# Designing a minibinder for glutaredoxin

The target is glutaredoxin from Pseudomonadota.

Target sequence: MAKVEIYTRQTCGFCVRAKMLLQQKQVEFSEISIDEFPEKRAEMIERSQGRMTVPQIFINDKPIGGCDDLFDLHYDGSLDALLNK

Starting binder: GHSSPEEEAAEDAMSPKEVELLANTLINALAAQEGMPLSPQMKKNMDEIVVIFKKQPKMAKLFIKLLEQRKGKLGPEMRKHINDLIAKLKALQ

Modelled complex:
């Protein structure tokens, strides 16, 4: 089972879009809200090597990027392999 | 070139293309669940969408139009959920 984490904010359309794709892949994922847990914002920036925007997605601790990056992997066919599908 | 407060708010706002992508993603996600009850995750996603567009009334109008154009892909149960969402978004206008 792939370990999937997504950093989000409240009222984030890109976050909703990314979550819908992950839900369609029927994978469990952890949602980490940087609004509810402000200390998690610094964690997100560190893990993403400087990315300051949400969403930020990690699969098996590998930084994937944001919503557009996730959909790029979906469209080029490599996302299922990263998710162990 | 420094960011203004309006530009920082616009960085959180969806562009027309991004609104279209969200609409397509939502419609496709509901179509994939046809014949099943609306999942708790999708209910939460739709509730978040209402909150997002409460802050962006111009983009809410576009999103409504895009949903109306695309809901024909859905069966009657999922179309009912889209119609409920559209009604909530129209109430914000």
């Amino acid at each position: 089972m792939a370990k999937v984490e997504i950093y989000t904010r409240q009222t984030c359309g890109f976050c909703v879009r990314a979550k819908m794709l992950l839900q369609q892949k029927q994978v469990e994922f952890s949602e980490i809200s940087i609004d509810e847990f402000p200390e998690k914002r610094a964690e997100m920036i560190e893990r993403s090597q400087g990315r300051m925007t949400v969403p930020q997605i990690f699969i098996n601790d590998k930084p994937i990027g944001g919503c557009d990056d996730l959909f790029d992997l979906h469209y080029d066919g490599s996302l299922d392999a990263l998710l162990n599908k | 070139g420094h960011s203004s407060p309006e530009e920082e708010a616009a960085e959180d706002a969806m562009s027309p293309k991004e609104v279209e992508l969200l609409a397509n993603t939502l419609i496709n996600a509901l179509a994939a669940q046809e014949g099943m009850p609306l999942s708790p995750q999708m209910k939460k996603n739709m509730d978040e969408i209402v909150v997002i567009f409460k802050k962006q009334p111009k983009m809410a109008k576009l999103f409504i139009k895009l949903l109306e154009q695309r809901k024909g892909k859905l069966g009657p149960e999922m179309r009912k959920h889209i119609n409920d969402l559209i009604a909530k978004l129209k109430a914000l206008q």

All structures and binding effects here are computed estimates, still to be confirmed by experiment.

## Design 1: D12I and I52M

Would D12I with I52M make the starting binder worse or better at binding?

Result: Worse, by prediction. Originally, binder D12 in helix 1 forms a salt bridge with target R9, and I52 in helix 3 rests against target T11 and C12. The variant cannot be placed reliably. Losing the charge pair may hurt, but either substitution could be responsible. The start remains the running best.

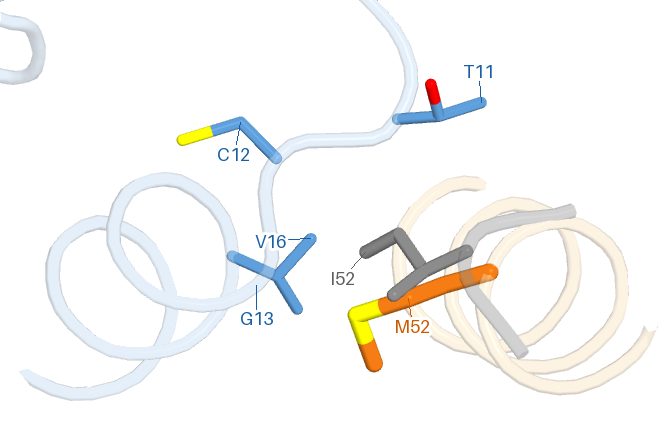
I52M near target T11, C12, G13 and V16, with the old side chain gray, the new one orange and target residues blue. Here and below, any dashes link polar atoms that lie close in one sampled model; some don't hold up in repeat predictions, and the text doesn't count them.

## Design 2: L22Q and N45D

After L22Q and N45D, how well does the binder bind?

Result: Probably far less well, so neither is kept. Binder L22 in helix 2 lies against target R17, while N45 in helix 3 touches target V16 and M20 and hydrogen-bonds to Q23. No dependable pose emerges. A charge beside those nonpolar target residues may be costly, as may losing leucine's packing.

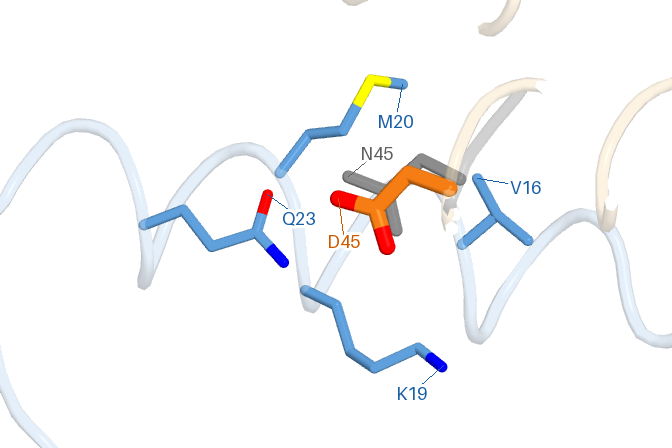
N45D overlaid on the earlier pose, with target V16, K19, M20 and Q23.

## Design 3: E48M

Judge the E48M variant: does binding drop?

Result: No, it is predicted to hold steady. Binder E48 in helix 3 touches target V16 and pairs with K19, but sits near the target's negative E31. Methionine contacts target Q10 and V16, and the pose shifts, adding a backbone hydrogen bond between binder E8 and target R9. Losing both an attraction and a repulsion may even out. E48M is not kept.

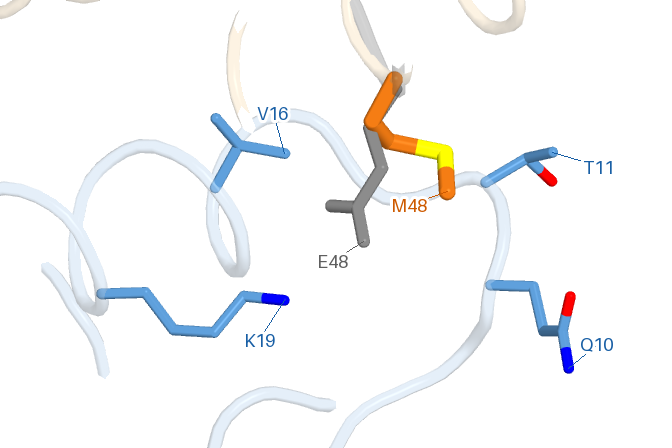
E48M with target Q10, T11, V16 and K19.

## Design 4: K44M and N45D

Would K44M with N45D weaken binding or strengthen it?

Result: Weaken it greatly, by prediction, and both are discarded. Binder K44 in helix 3 only grazes target E31, and the variant's placement is uncertain. N45D now appears in two large losses, suggesting that aspartate suits target V16 and M20 poorly, although neither design tests it alone.

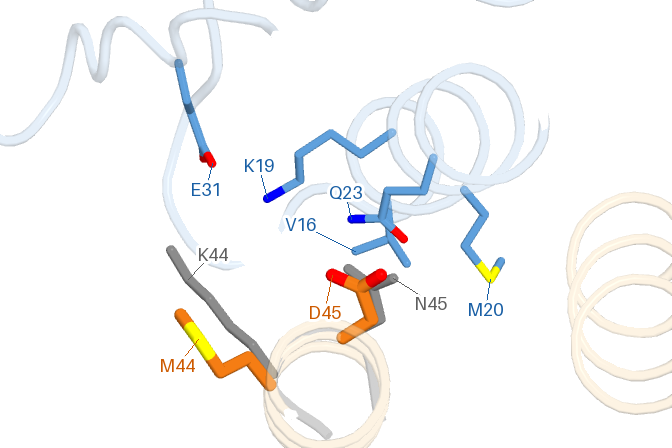
N45D and K44M overlaid on the earlier pose, with target V16, K19, M20, Q23 and E31.

## Design 5: T25W

How well does the binder bind after T25W?

Result: Probably much less well, so threonine stays. Binder T25 in helix 2 hydrogen-bonds to target R17 and nestles against R17 and M20. Tryptophan removes the hydroxyl and adds considerable bulk. Either could disturb the fit, but there is no trustworthy pose to show which.

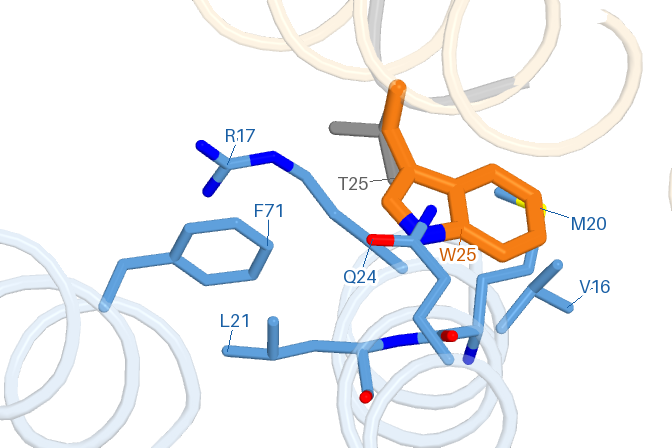
T25W overlaid on the earlier pose, with target V16, R17, M20, L21, Q24 and F71.

## Design 6: A29M and Q41R

Consider A29M with Q41R: does binding fall?

Result: No, computed binding is about the same. In helix 2, binder A29 touches target Q24, and methionine also reaches target M20 and L21. In helix 3, R41 keeps glutamine's contact with target Q23, adding F29 and a salt bridge to E28. The pose shifts, and the extra contacts bring no clear benefit. The running best is unchanged.

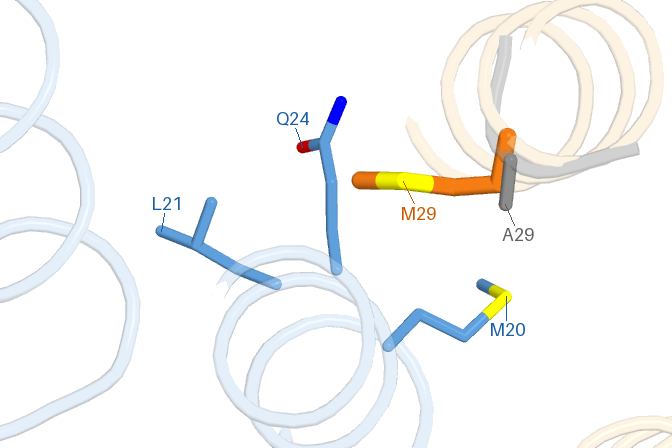
A29M with target M20, L21 and Q24.

## Design 7: M14Y

Hypothetically, would M14Y make binding worse or better?

Result: Far worse, as modelled, so methionine stays. Binder M14 sits in a loop against target G13. Glycine allows a close approach, which may suit flexible methionine better than a rigid ring, though the variant gives no reliable structure to confirm this.

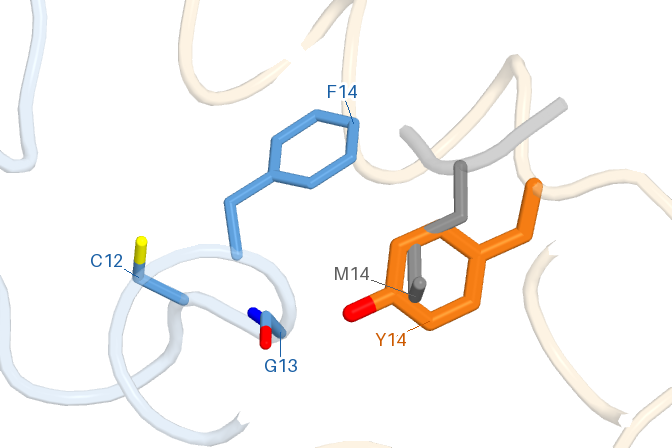
M14Y with target C12, G13 and F14.

## Design 8: S3L and I52V

After S3L and I52V, how well does the binder bind?

Result: Probably far better, making this the running best. Binder V52 keeps isoleucine's contacts with target T11 and C12 and adds G13. In the binder's opening loop, S3 has no steady contact and L3 only brushes target R41. Binder E11 and M14 gain contacts with target T53 and F14, respectively, while binder A29 and E48 lose theirs with target Q24 and V16. The smaller valine may allow closer seating, but the two substitutions are not separated.

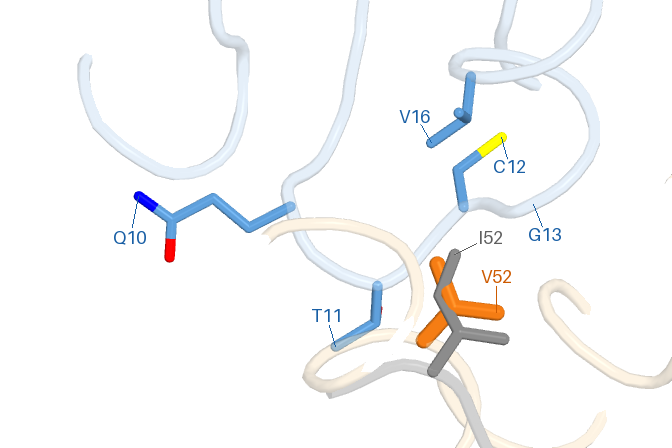
I52V with target Q10, T11, C12, G13 and V16.

## Design 9: L21E

Judge L21E on the running best: does binding drop?

Result: No, predicted binding climbs, and L21E is carried forward. In helix 2, binder E21 retains leucine's packing and backbone hydrogen bond with target R17 and adds a salt bridge to it, though near the target's negative D68. Binder A29 regains target Q24, and binder N45 loses target V16. An acidic side chain seems to suit the arginine's surroundings better than a hydrocarbon.

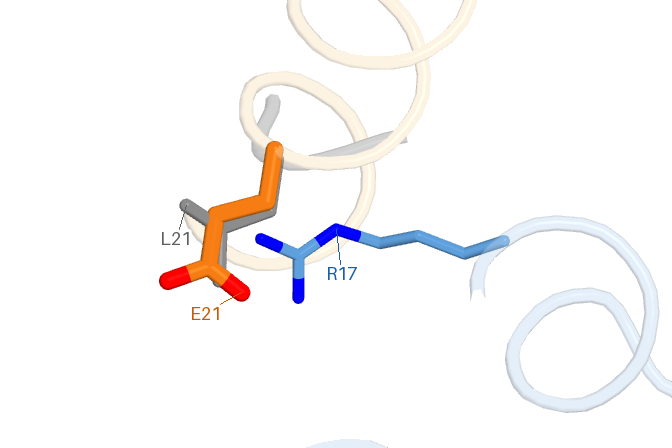
L21E with target R17.

## Design 10: E48Q and A60L

Would E48Q with A60L make binding worse or better?

Result: Better, by prediction, and both join the running best. Binder Q48 replaces the salt bridge to target K19 with a hydrogen bond and escapes the repulsion from target E31. It also hydrogen-bonds to the target backbone at R9 and Q10 and touches Q10 and V16. Binder L22 and N45 gain contact with target V16 too. An amide can donate hydrogen bonds that glutamate cannot, a plausible reason for the gain. Binder position 60 in helix 4 has no steady target contact either way, but could contribute indirectly.

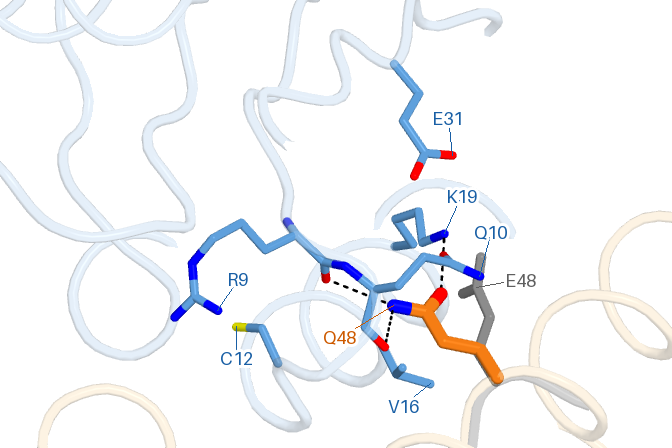
E48Q with target R9, Q10, C12, V16, K19 and E31.

## Design 11: H2L and N45S

How well does the binder bind after H2L and N45S?

Result: Probably about as well as before, and neither is kept. In the binder's opening loop, L2 loses histidine's contact with target P38. Binder S45 gives up target V16 but still touches M20 and hydrogen-bonds to Q23. Elsewhere, binder T25, A29 and A32 gain contacts while V52 loses target C12. A small, neutral polar residue appears tolerable at position 45.

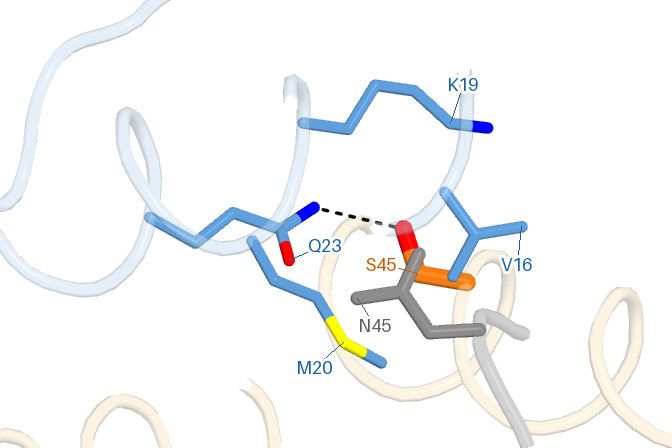
N45S with target V16, K19, M20 and Q23.

## Design 12: N45Q and V52Y

Consider N45Q with V52Y: does binding drop?

Result: Yes, it is predicted to drop sharply, and both are discarded. Binder Q45 leaves target V16 and M20 for K19 and F29, still touching Q23 but hydrogen-bonding to K19 instead. Binder Y52 keeps valine's contacts and adds target V16. Backbone hydrogen bonds from binder E21 and Q48 to target R17 and R9, respectively, disappear. One or both larger side chains may push the interface out of alignment.

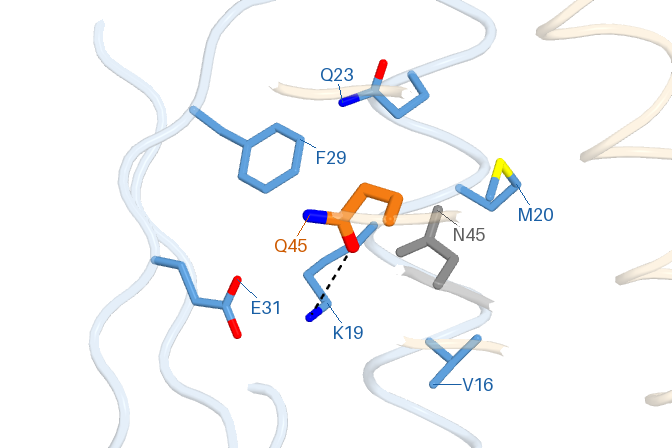
N45Q with target V16, K19, M20, Q23, F29 and E31.

## Design 13: G1D

Would G1D make binding worse or better?

Result: Neither, as modelled, so it is not adopted. Binder G1 scarcely reaches target R41, whereas D1 forms a backbone hydrogen bond with it. Chain ends are often mobile, which may make such a bond worth little.

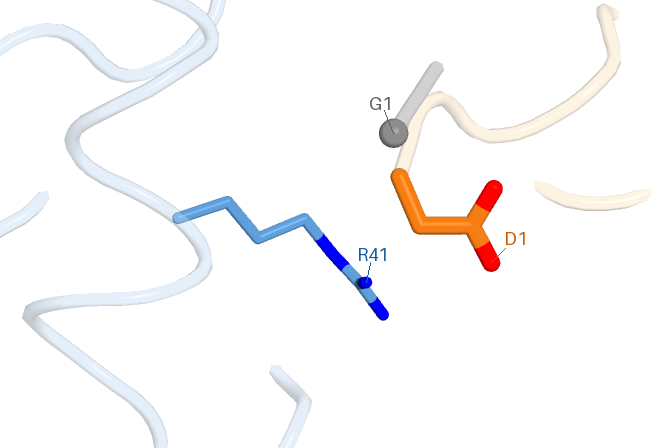
G1D with target R41.

## Design 14: E21D

After E21D, how well does the binder bind?

Result: Probably about as well, and E21 stays. The shorter binder D21 keeps the packing and backbone hydrogen bond with target R17 but loses both the salt bridge and the unfavorable approach to target D68. Binder H2 also leaves target P38. The charge effects may cancel, or an acidic residue near R17 may suffice without a direct bridge.

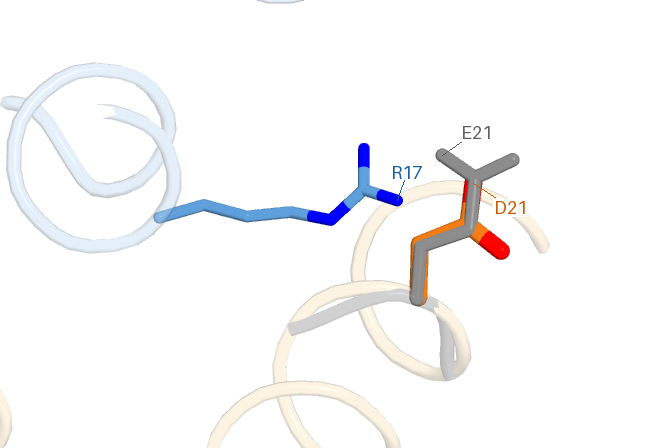
E21D with target R17.

## Design 15: Q41T and V52Y

Judge Q41T with V52Y: does binding fall?

Result: Yes, predicted binding falls steeply, so neither is kept. Binder T41 touches target Q23 as glutamine does, but Y52 loses target T11 and C12, retaining only G13. Binder H2, D12 and L22 also lose packing contacts. V52Y is common to two large losses, suggesting that its ring is too bulky, although both include another substitution.

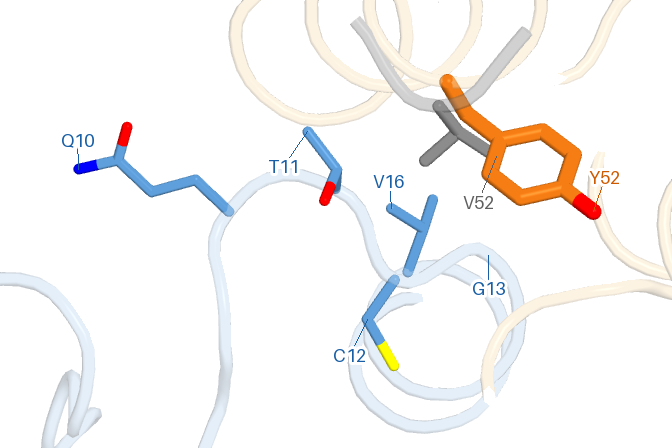
V52Y with target Q10, T11, C12, G13 and V16.

## Design 16: E18D

Hypothetically, would E18D weaken binding or strengthen it?

Result: Neither, by prediction, and the running best stands. At binder position 18 in helix 2, both residues lie against target F14, although the variant loses the contact between binder M14 and target G13. Either acidic side chain seems long enough to reach the ring.

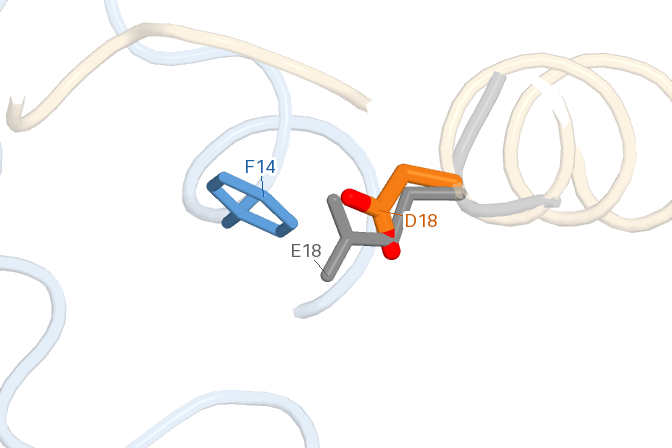
E18D with target F14.

## Design 17: T25L and V51E

How well does the binder bind after T25L and V51E?

Result: Probably far less well, and both are discarded. Binder L25 still touches target R17 and M20 but loses threonine's hydrogen bond, and binder E21 loses its packing and backbone hydrogen bond with R17. In helix 3, binder E51 touches target Q10 as valine does. Together with T25W, this suggests that position 25 needs small size or a hydroxyl, though the new charge at 51 may also matter.

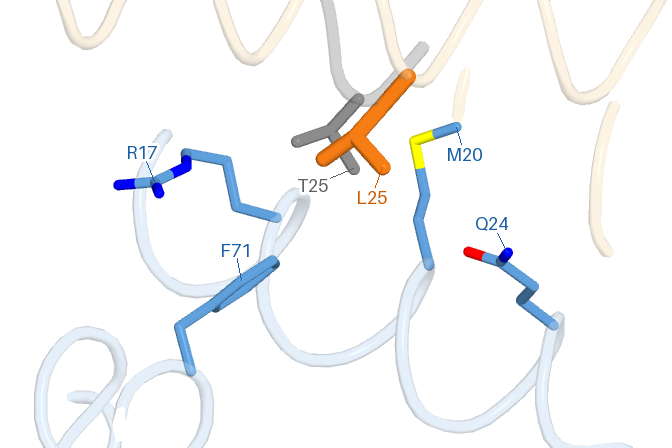
T25L with target R17, M20, Q24 and F71.

## What this target wants from a binder

The overall best is design 10, which carries S3L, L21E, E48Q, I52V and A60L. It is predicted to bind far better than the start, with a confidently modelled interface.

Final sequence: GHLSPEEEAAEDAMSPKEVEELANTLINALAAQEGMPLSPQMKKNMDQIVVVFKKQPKMLKLFIKLLEQRKGKLGPEMRKHINDLIAKLKALQ

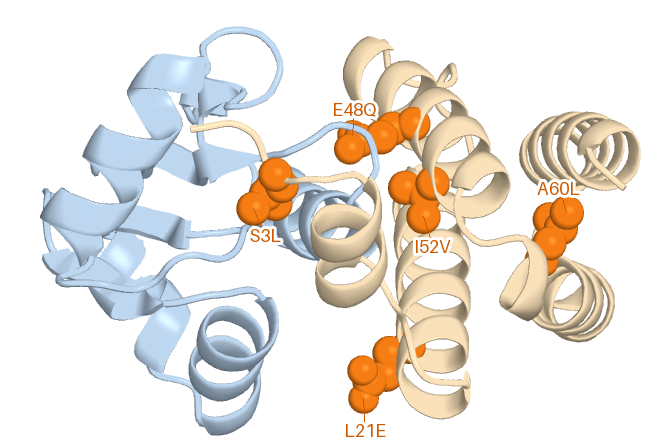
The whole final complex, with the target pale blue, the binder pale orange and side chains that differ from the start as orange spheres.

The predictions favor a binder whose helices 2 and 3 cover target V16 and M20 with nonpolar L22, L26, M42 and I49. Around target R17, they favor threonine at binder position 25 and either acidic residue at 21. Binder E11 and D12 pair with target R9, while binder M14 covers target G13 and F14.

On the evidence of paired substitutions, they also favor a small, neutral hydrogen-bonding residue at binder position 45, glutamine at 48 to link target K19 with the R9 and Q10 backbone, and compact valine at 52 against target T11, C12 and G13.

They argue against large aromatic rings at binder positions 14 and 25, and probably against tyrosine at 52, leucine at 25 and aspartate at 45. Extra contacts from binder positions 1, 29 and 41 bring no clear predicted gain, so fit and suitable chemistry at the center appear to matter more than a wider interface.